# Edits to a minibinder against a bacterial HipA N-terminal subdomain 1 domain-containing protein

Target, a bacterial HipA N-terminal subdomain 1 domain-containing protein: MEDNKFRKTLVLFKDQEAGILEEIEGGYRFTYKDTFINNHYSISVSLPKEQRVFESKTLFPFFLGLLPEGWYLEITSKVLKIDKNDKFGLLLATCKDTIGAVTIKEI

Starting binder: SEEERLRRTEKMYEALISLVRRLIEEGDVEKAAEVRREFFENMRRYNPRYYGRAAREYIGPRAFLRFLERQLAEIERRLRELQ

Structure prediction before any mutation:
């Protein structure tokens, strides 16, 4: 049995479980948790909670905005041994502490 | 703009400080030292005279954290001056 190469992570927003972000064949999927839909807000205006499930060939802009850049990207890529082009890997490795309202938890 | 650049730099220092704190808390002294080394290697490119002094490269992880916090504080002062 081959290991699953598609990664996924739990996304917390304001310390609440907001949804699952995962790699899929040809792209990415974000799925809101049922319990998060009851809040008065979405994690982003570009990811309205009423739509529940989002798929994209590229990583959603909301998550791209969390990634390291500049000299911080250079340092973290080298020290944590993450390819700069591995955007999902960068998210998992560098967003374990809260960034704004968002925390990424590996599952 | 200068403000946009300073705010991006502020975020980078905040993130690096958080990383270094976590490494210290986890007892990962070797990785914290690697972060310190790579930080100064990166910074030396645009201010070789300042960042090339060996003493800064041999400070311990808590002293490095204090150095980073001083840099962040200076950036925040400059941001307030733009208001």
């Amino acid at each position: 049995m081959e290991d699953n190469k598609f990664r996924k992570t739990l996304v917390l927003f304001k310390d609440q479980e907001a949804g699952i972000l995962e790699e899929i064949e040809g792209g990415y999927r974000f799925t809101y948790k049922d319990t998060f839909i009851n809040n008065h807000y979405s994690i982003s205006v570009s990811l309205p909670k009423e739509q529940r499930v989002f798929e994209s060939k590229t990583l959603f802009p909301f998550f791209l905005g969390l990634l390291p850049e500049g000299w911080y990207l250079e340092i973290t890529s080298k020290v944590l041994k993450i390819d700069k082009n591995d955007k999902f890997g960068l998210l998992l490795a560098t967003c374990k502490d809260t960034i704004g309202a968002v925390t990424i938890k590996e599952i | 703009s200068e403000e946009e650049r300073l705010r991006r730099t502020e975020k980078m220092y905040e993130a690096l400080i958080s990383l270094v704190r976590r490494l210290i808390e986890e007892g990962d002294v070797e990785k914290a030292a690697e972060v310190r080394r790579e930080f100064f290697e990166n910074m030396r490119r645009y201010n070789p005279r300042y960042y090339g002094r060996a003493a800064r490269e041999y400070i311990g992880p808590r002293a490095f954290l204090r150095f980073l916090e001083r840099q962040l504080a200076e950036i925040e002062r400059r941001l307030r001056e733009l208001q």

All structures and binding outcomes described here were predicted by computation, and none was measured in an experiment.

## Candidate 1: M12Q and E34I

With M12Q in the binder's first helix and E34I in its second, the modelled interface deteriorated sharply relative to the parent, meaning the best design so far, here the starting binder. M12 had rested against target residues E69, G70, W71 and Y72. Glutamine stayed against both aromatic residues and hydrogen-bonded to W71 and the E69 backbone, but I34 only grazed target V79, and binder E38 lost touch with that valine. The new hydrogen bonds apparently did not offset the losses.

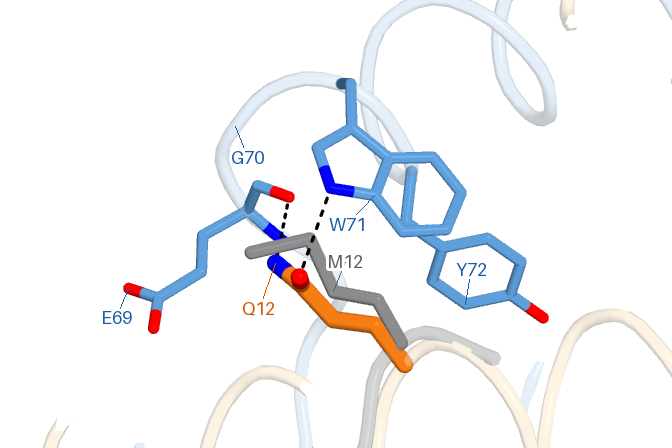
M12Q beside target E69, G70, W71 and Y72, with the old side chain in gray, the new one in orange and target residues in blue. In every panel, a dashed line is a polar contact in that particular model; the description keeps to bonds found in a majority of the models.

## Candidate 2: L16V and K31E

L16V in helix 1 and K31E in helix 2 came out far behind in the prediction. In the parent, L16 lay against target W71 and Y72, and K31 against target V79. The candidate could not be placed reliably, leaving it unclear whether the shorter hydrophobic side chain or the reversed charge mattered more.

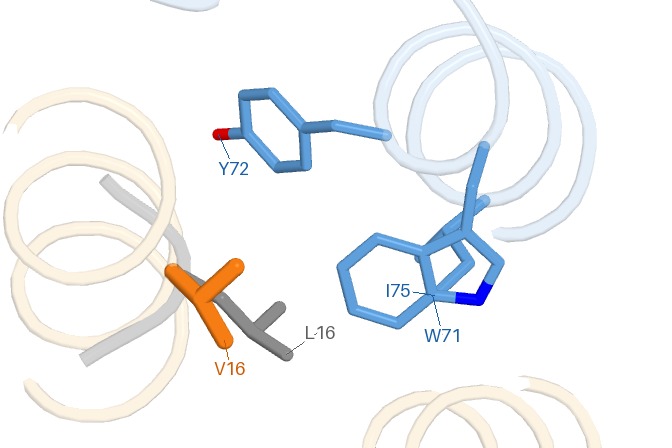
L16V beside target W71, Y72 and I75.

## Candidate 3: R22A and E38N

The pair R22A and E38N made the modelled interface deteriorate greatly. Binder R22 in helix 1 had formed a salt bridge with target D97, and binder E38 in helix 2 another with target K78. Neither replacement carried a charge, so losing both bridges was a plausible cause, although no dependable complex emerged to confirm it.

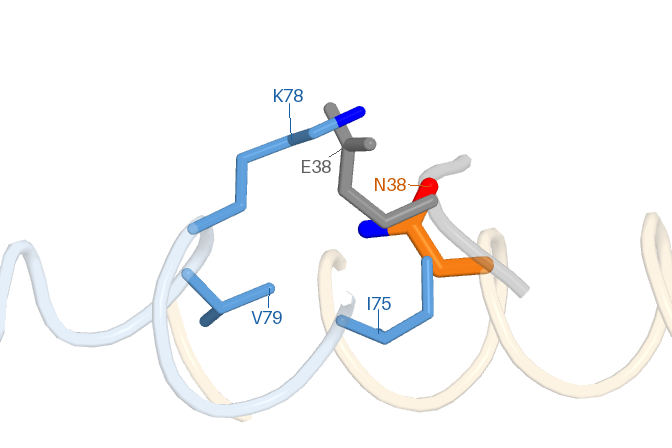
E38N with target I75, K78 and V79.

## Candidate 4: L19A and E38Y

Combining L19A with E38Y put the candidate far behind in the prediction. L19 in helix 1 had only brushed target Y72 and T76, whereas E38 had lain along target I75, K78 and V79. Tyrosine brought a bulky, neutral ring in place of a salt-bridging acid, but the binder's placement was too uncertain to blame either edit.

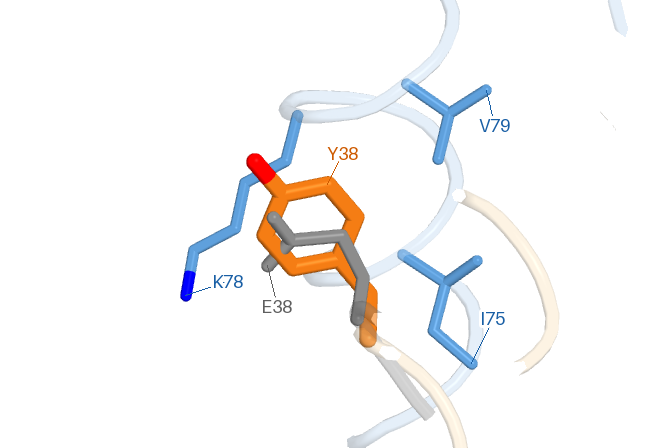
E38Y next to target I75, K78 and V79.

## Candidate 5: M12A and E34N

M12A with E34N came out about level in the prediction, and the parent was kept. Alanine retained only target W71 among methionine's partners, while asparagine still met target V79. This suggested that neither the long methionine nor the negative charge at position 34 was essential.

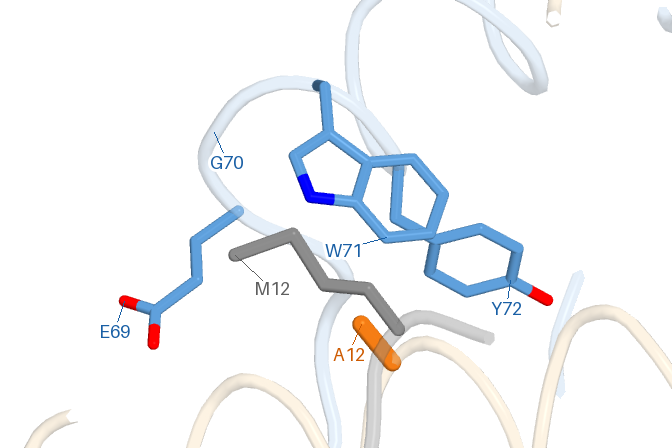
M12A with target E69, G70, W71 and Y72.

## Candidate 6: K31Y and V35G

After K31Y and V35G, the modelled interface deteriorated severely. The original residues, a turn apart on helix 2, had both touched target V79. Glycine removed a hydrophobic side chain and may have loosened the helix, but with no trustworthy placement its effect could not be separated from that of the tyrosine.

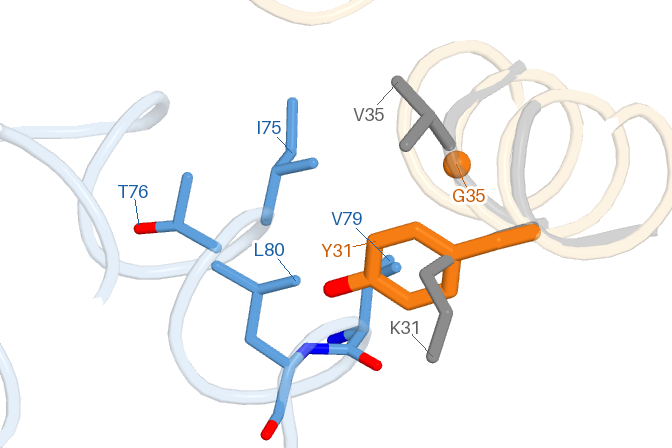
K31Y and V35G, laid onto the parent's pose, near target I75, T76, V79 and L80.

## Candidate 7: L16A and E34W

The candidate carrying L16A and E34W came out behind in the prediction. A16 lost target W71 and scarcely reached Y72, while W34 spread over target I75, K78 and V79. The binder shifted, gaining contacts with target I99 and G100 and a backbone hydrogen bond to Y72, as its own M12 and Y13 gave up others. Added bulk on helix 2 seemed a poor substitute for the leucine on helix 1.

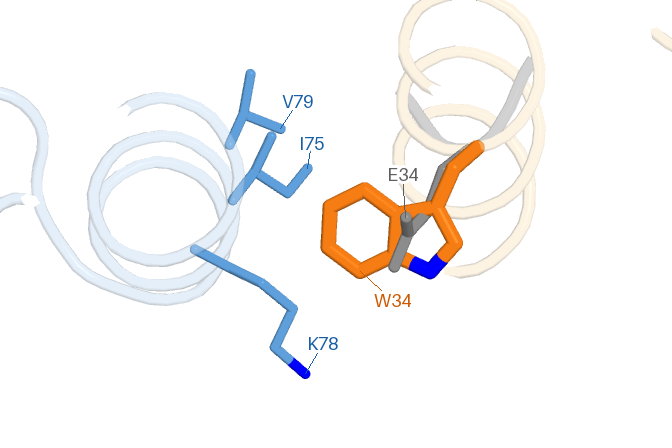
E34W near target I75, K78 and V79, with the old binder laid onto the new pose.

## Candidate 8: M12Q and A15G

With M12Q and A15G, both in helix 1, the modelled interface improved, and this candidate became the parent. Q12 lay against target W71 and Y72, hydrogen-bonding to the backbone of both and to the W71 side chain. Where A15 had simply touched target Y72, the G15 backbone formed a hydrogen bond with it. Binder L16 also reached target I75, while binder S18 and R22 gained hydrogen bonds to target D97 and the A93 backbone, respectively.

Removing alanine's methyl group may have let the helix settle closer. M12Q had also appeared in candidate 1 with the opposite outcome, so the accompanying edit evidently mattered, and glutamine alone could not take the credit.

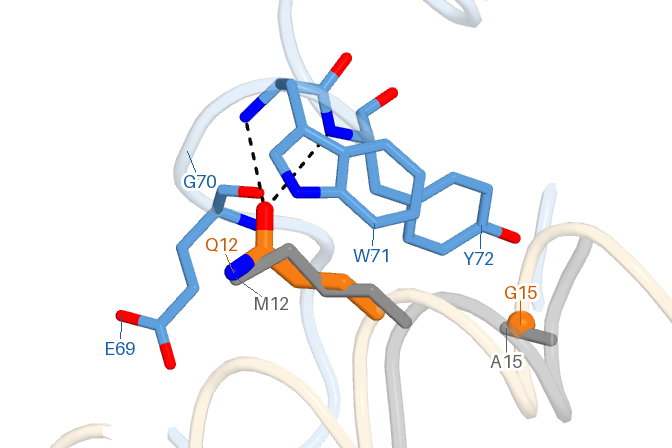
M12Q and A15G beside target E69, G70, W71 and Y72.

## Candidate 9: L16W and M43G

L16W and M43G left the candidate far behind its new parent in the prediction. W16 kept leucine's partners, but G43 in helix 2 no longer met target W71. Binder Q12 also lost its close fit against that residue and its hydrogen bonds to the target backbone at W71 and Y72. The larger ring, the missing methionine or both may have disturbed the arrangement there.

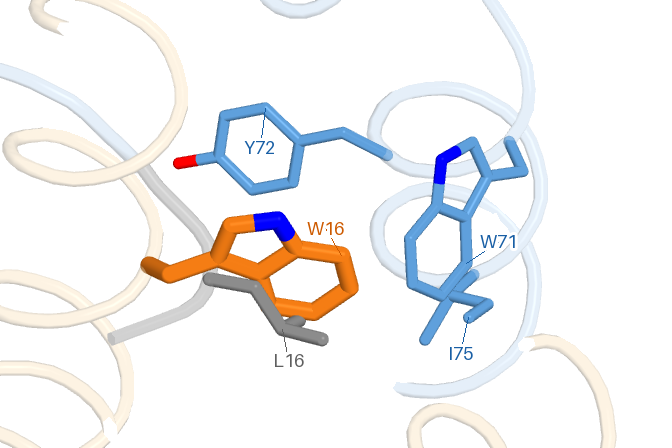
L16W with target W71, Y72 and I75.

## Candidate 10: S18R and N42L

S18R in helix 1 and N42L in helix 2 came out ahead in the prediction, and both were carried forward into the parent. Position 18 traded a hydrogen bond with target D97 for contact with target I99. L42 kept asparagine's contact with target W71 and added I75, plausibly because a nonpolar side chain suited that hydrophobic patch.

Binder K31 also gained target L80, and binder R22 lost its hydrogen bond to target A93 but no longer held its charge close to that of target K96. The contributions of the two edits could not be separated.

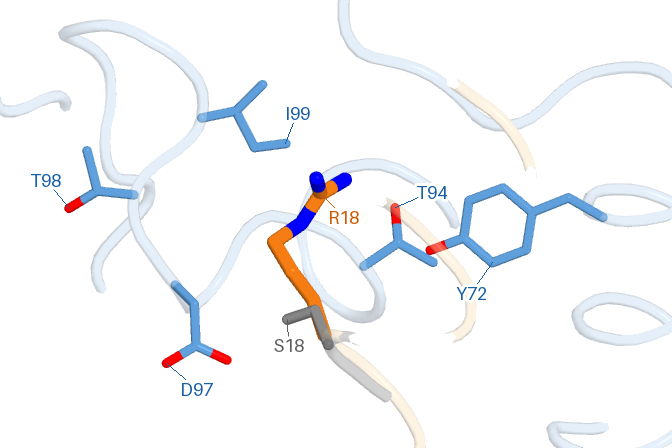
S18R among target Y72, T94, D97, T98 and I99.

## Candidate 11: R8W and L16K

R8W and L16K, both in helix 1, caused a steep deterioration of the modelled interface. R8 had hardly reached target E69, but L16 had sat against target W71, Y72 and I75. Burying a charged lysine among those side chains would probably be costly, though there was no reliable bound arrangement to inspect.

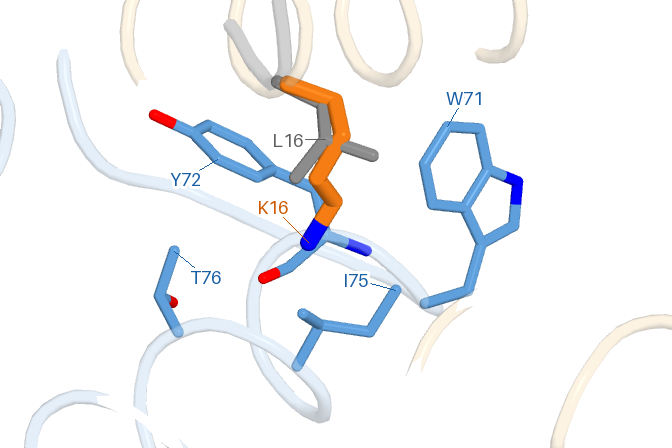
L16K, laid onto the parent's pose, near target W71, Y72, I75 and T76.

## Candidate 12: L16F and R22Y

With L16F and R22Y, the candidate fell behind in the prediction. F16 touched the same target residues as leucine, and Y22 remained against target K96 but could not keep the salt bridge to D97. Binder Q12 also lost its hydrogen bond to the backbone of target Y72. These polar losses may have outweighed the nonpolar contacts gained by binder L19 and V35.

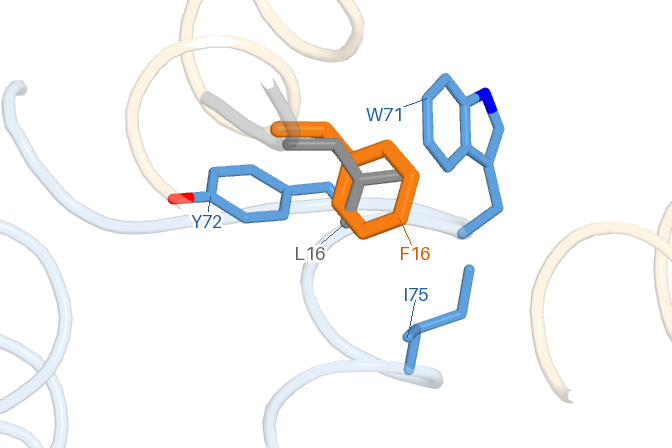
L16F beside target W71, Y72 and I75.

## Candidate 13: E34R and E38L

E34R and E38L left the modelled interface about as favorable as before, so the parent stayed. R34 still rested on target V79. L38 touched only target K78, without a salt bridge, while binder V35 picked up target I75. The bridge to K78 therefore looked dispensable, at least in this combination.

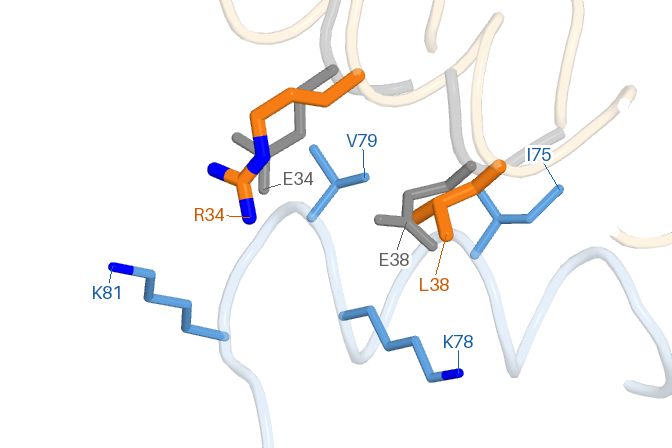
E38L and E34R with target I75, K78, V79 and K81.

## Candidate 14: Q12F and E38R

Under Q12F and E38R, the modelled interface deteriorated sharply. Phenylalanine met target W71, Y72 and I75 but could not supply glutamine's hydrogen bonds, and binder Y13 and L16 both lost W71. R38 placed a positive charge near target K78, turning an attraction into a likely repulsion. Either change could have contributed.

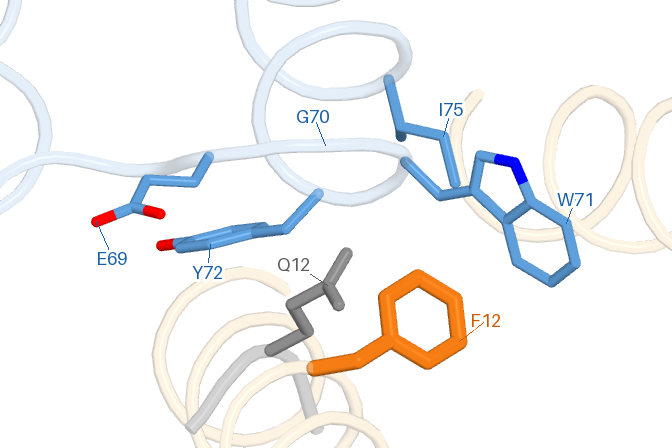
Q12F among target E69, G70, W71, Y72 and I75.

## Candidate 15: Y13G and F39V

Y13G in helix 1 and F39V in helix 2 came out behind in the prediction. Both original rings had leaned on target W71, with F39 also meeting I75. Their smaller replacements made only glancing contact, and binder M43 lost W71 as well. The likely cost was a less enclosed target tryptophan.

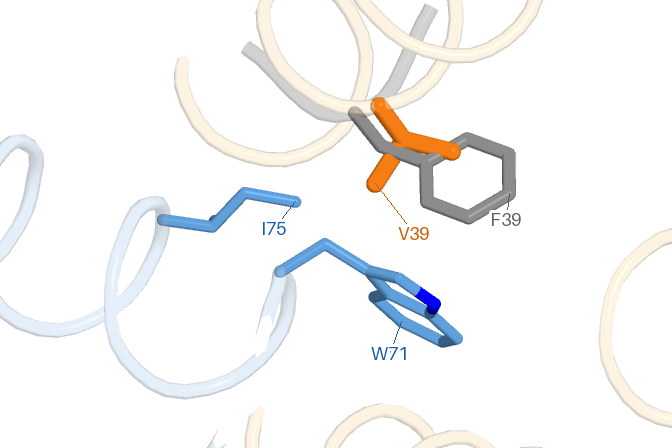
F39V next to target W71 and I75.

## Candidate 16: E38L and L42R

Pairing E38L with L42R made no clear difference in the prediction, and neither edit was kept. L38 lay against target I75 and K78, again without the salt bridge. R42 held on to target W71 but lost I75, which binder V35 now touched. Arginine's long side chain may have partly stood in for leucine.

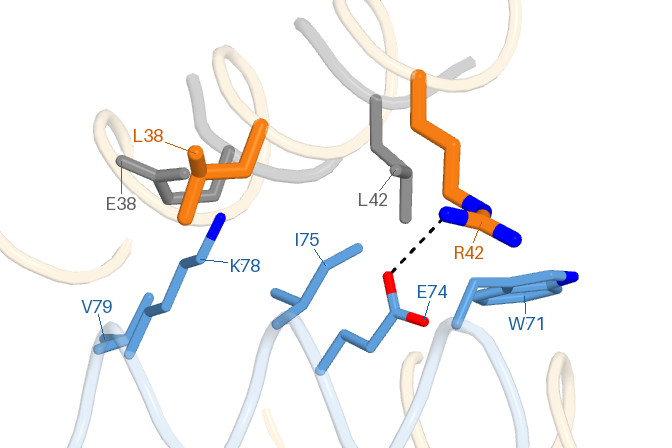
E38L and L42R with target W71, E74, I75, K78 and V79.

## Candidate 17: L16M and R18M

With L16M and R18M, the modelled interface deteriorated. M16 retained target W71, Y72 and I75, and M18 touched target D97 and T98 in addition to I99. The contacts did not explain this outcome.

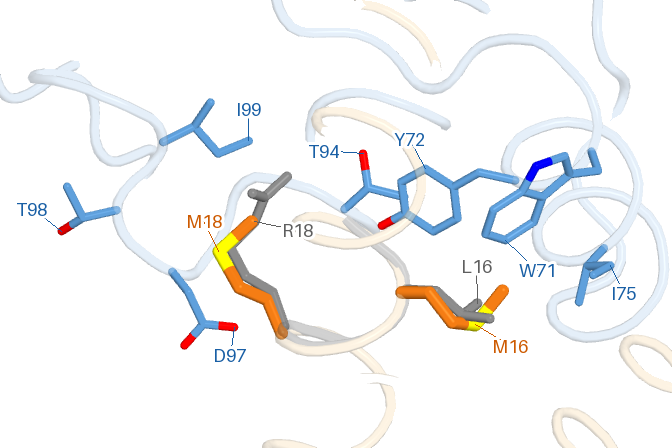
L16M and R18M among target W71, Y72, I75, T94, D97, T98 and I99.

## Candidate 18: G15P and V35F

G15P together with V35F came out behind in the prediction. F35 extended beyond target V79 to I75, T76 and L80. However, P15 touched target Y72 without glycine's backbone hydrogen bond, and binder R18 and K31 lost target I99 and L80, respectively. Proline may have distorted helix 1, or the phenylalanine may have crowded the interface.

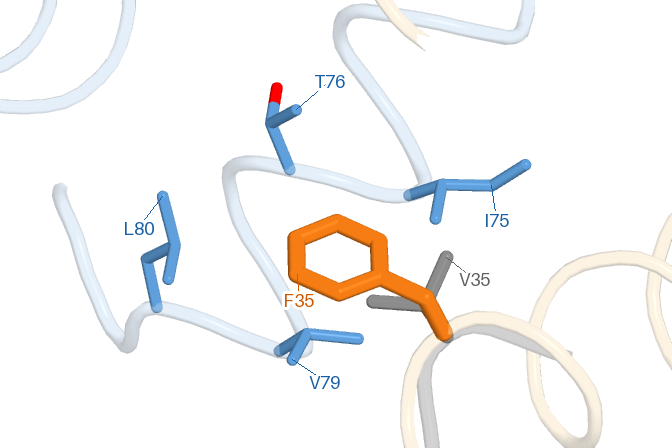
V35F beside target I75, T76, V79 and L80.

## The final design: M12Q, A15G, S18R and N42L

Candidate 10 was the best of the series. It came out far ahead of the starting binder in the prediction, and its interface was modelled with confidence.

Final binder: SEEERLRRTEKQYEGLIRLVRRLIEEGDVEKAAEVRREFFELMRRYNPRYYGRAAREYIGPRAFLRFLERQLAEIERRLRELQ

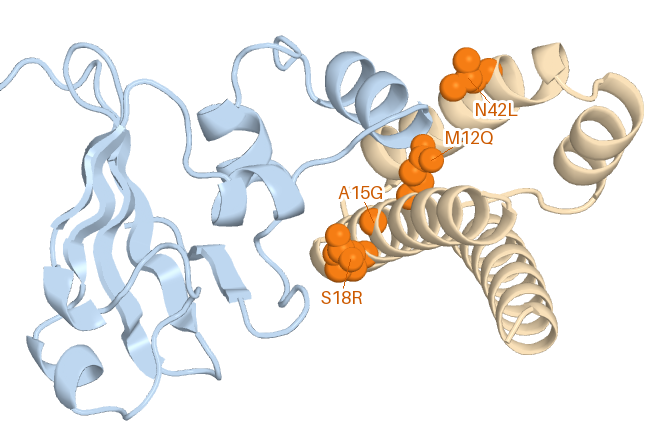
The whole final complex, with the target in pale blue, the binder in pale orange and the side chains that differ from the start as orange spheres.

## What the predictions favored against this target

The predictions favored a hydrophobic enclosure around target W71, Y72 and I75, built from binder Y13, L16, F39, L42 and M43. Leucine appeared to suit position 16: every candidate that replaced it fell behind, although each also carried a second edit. Beside this patch, the favored combination was glutamine at binder position 12, hydrogen-bonding to the target backbone, and glycine at 15, offering its own backbone to target Y72.

Farther along helix 1, the preferred design had arginines at 18 and 22, one against target I99 and the other paired with target D97. On helix 2, K31 and V35 covered target V79. Other binder positions were more forgiving, with level outcomes for candidates carrying asparagine or arginine at 34, leucine at 38 or arginine at 42.

Within the limits of paired edits, the predictions argued against shrinking, enlarging or charging binder position 16, stripping side chains from around target W71, and removing the binder's R22. They also disfavored candidates with phenylalanine at 12, proline at 15, glycine or phenylalanine at 35, or a positive charge at 38 facing target K78. Touching more of the target was not enough, and the favored designs kept the hydrophobic enclosure and its neighboring hydrogen bonds together.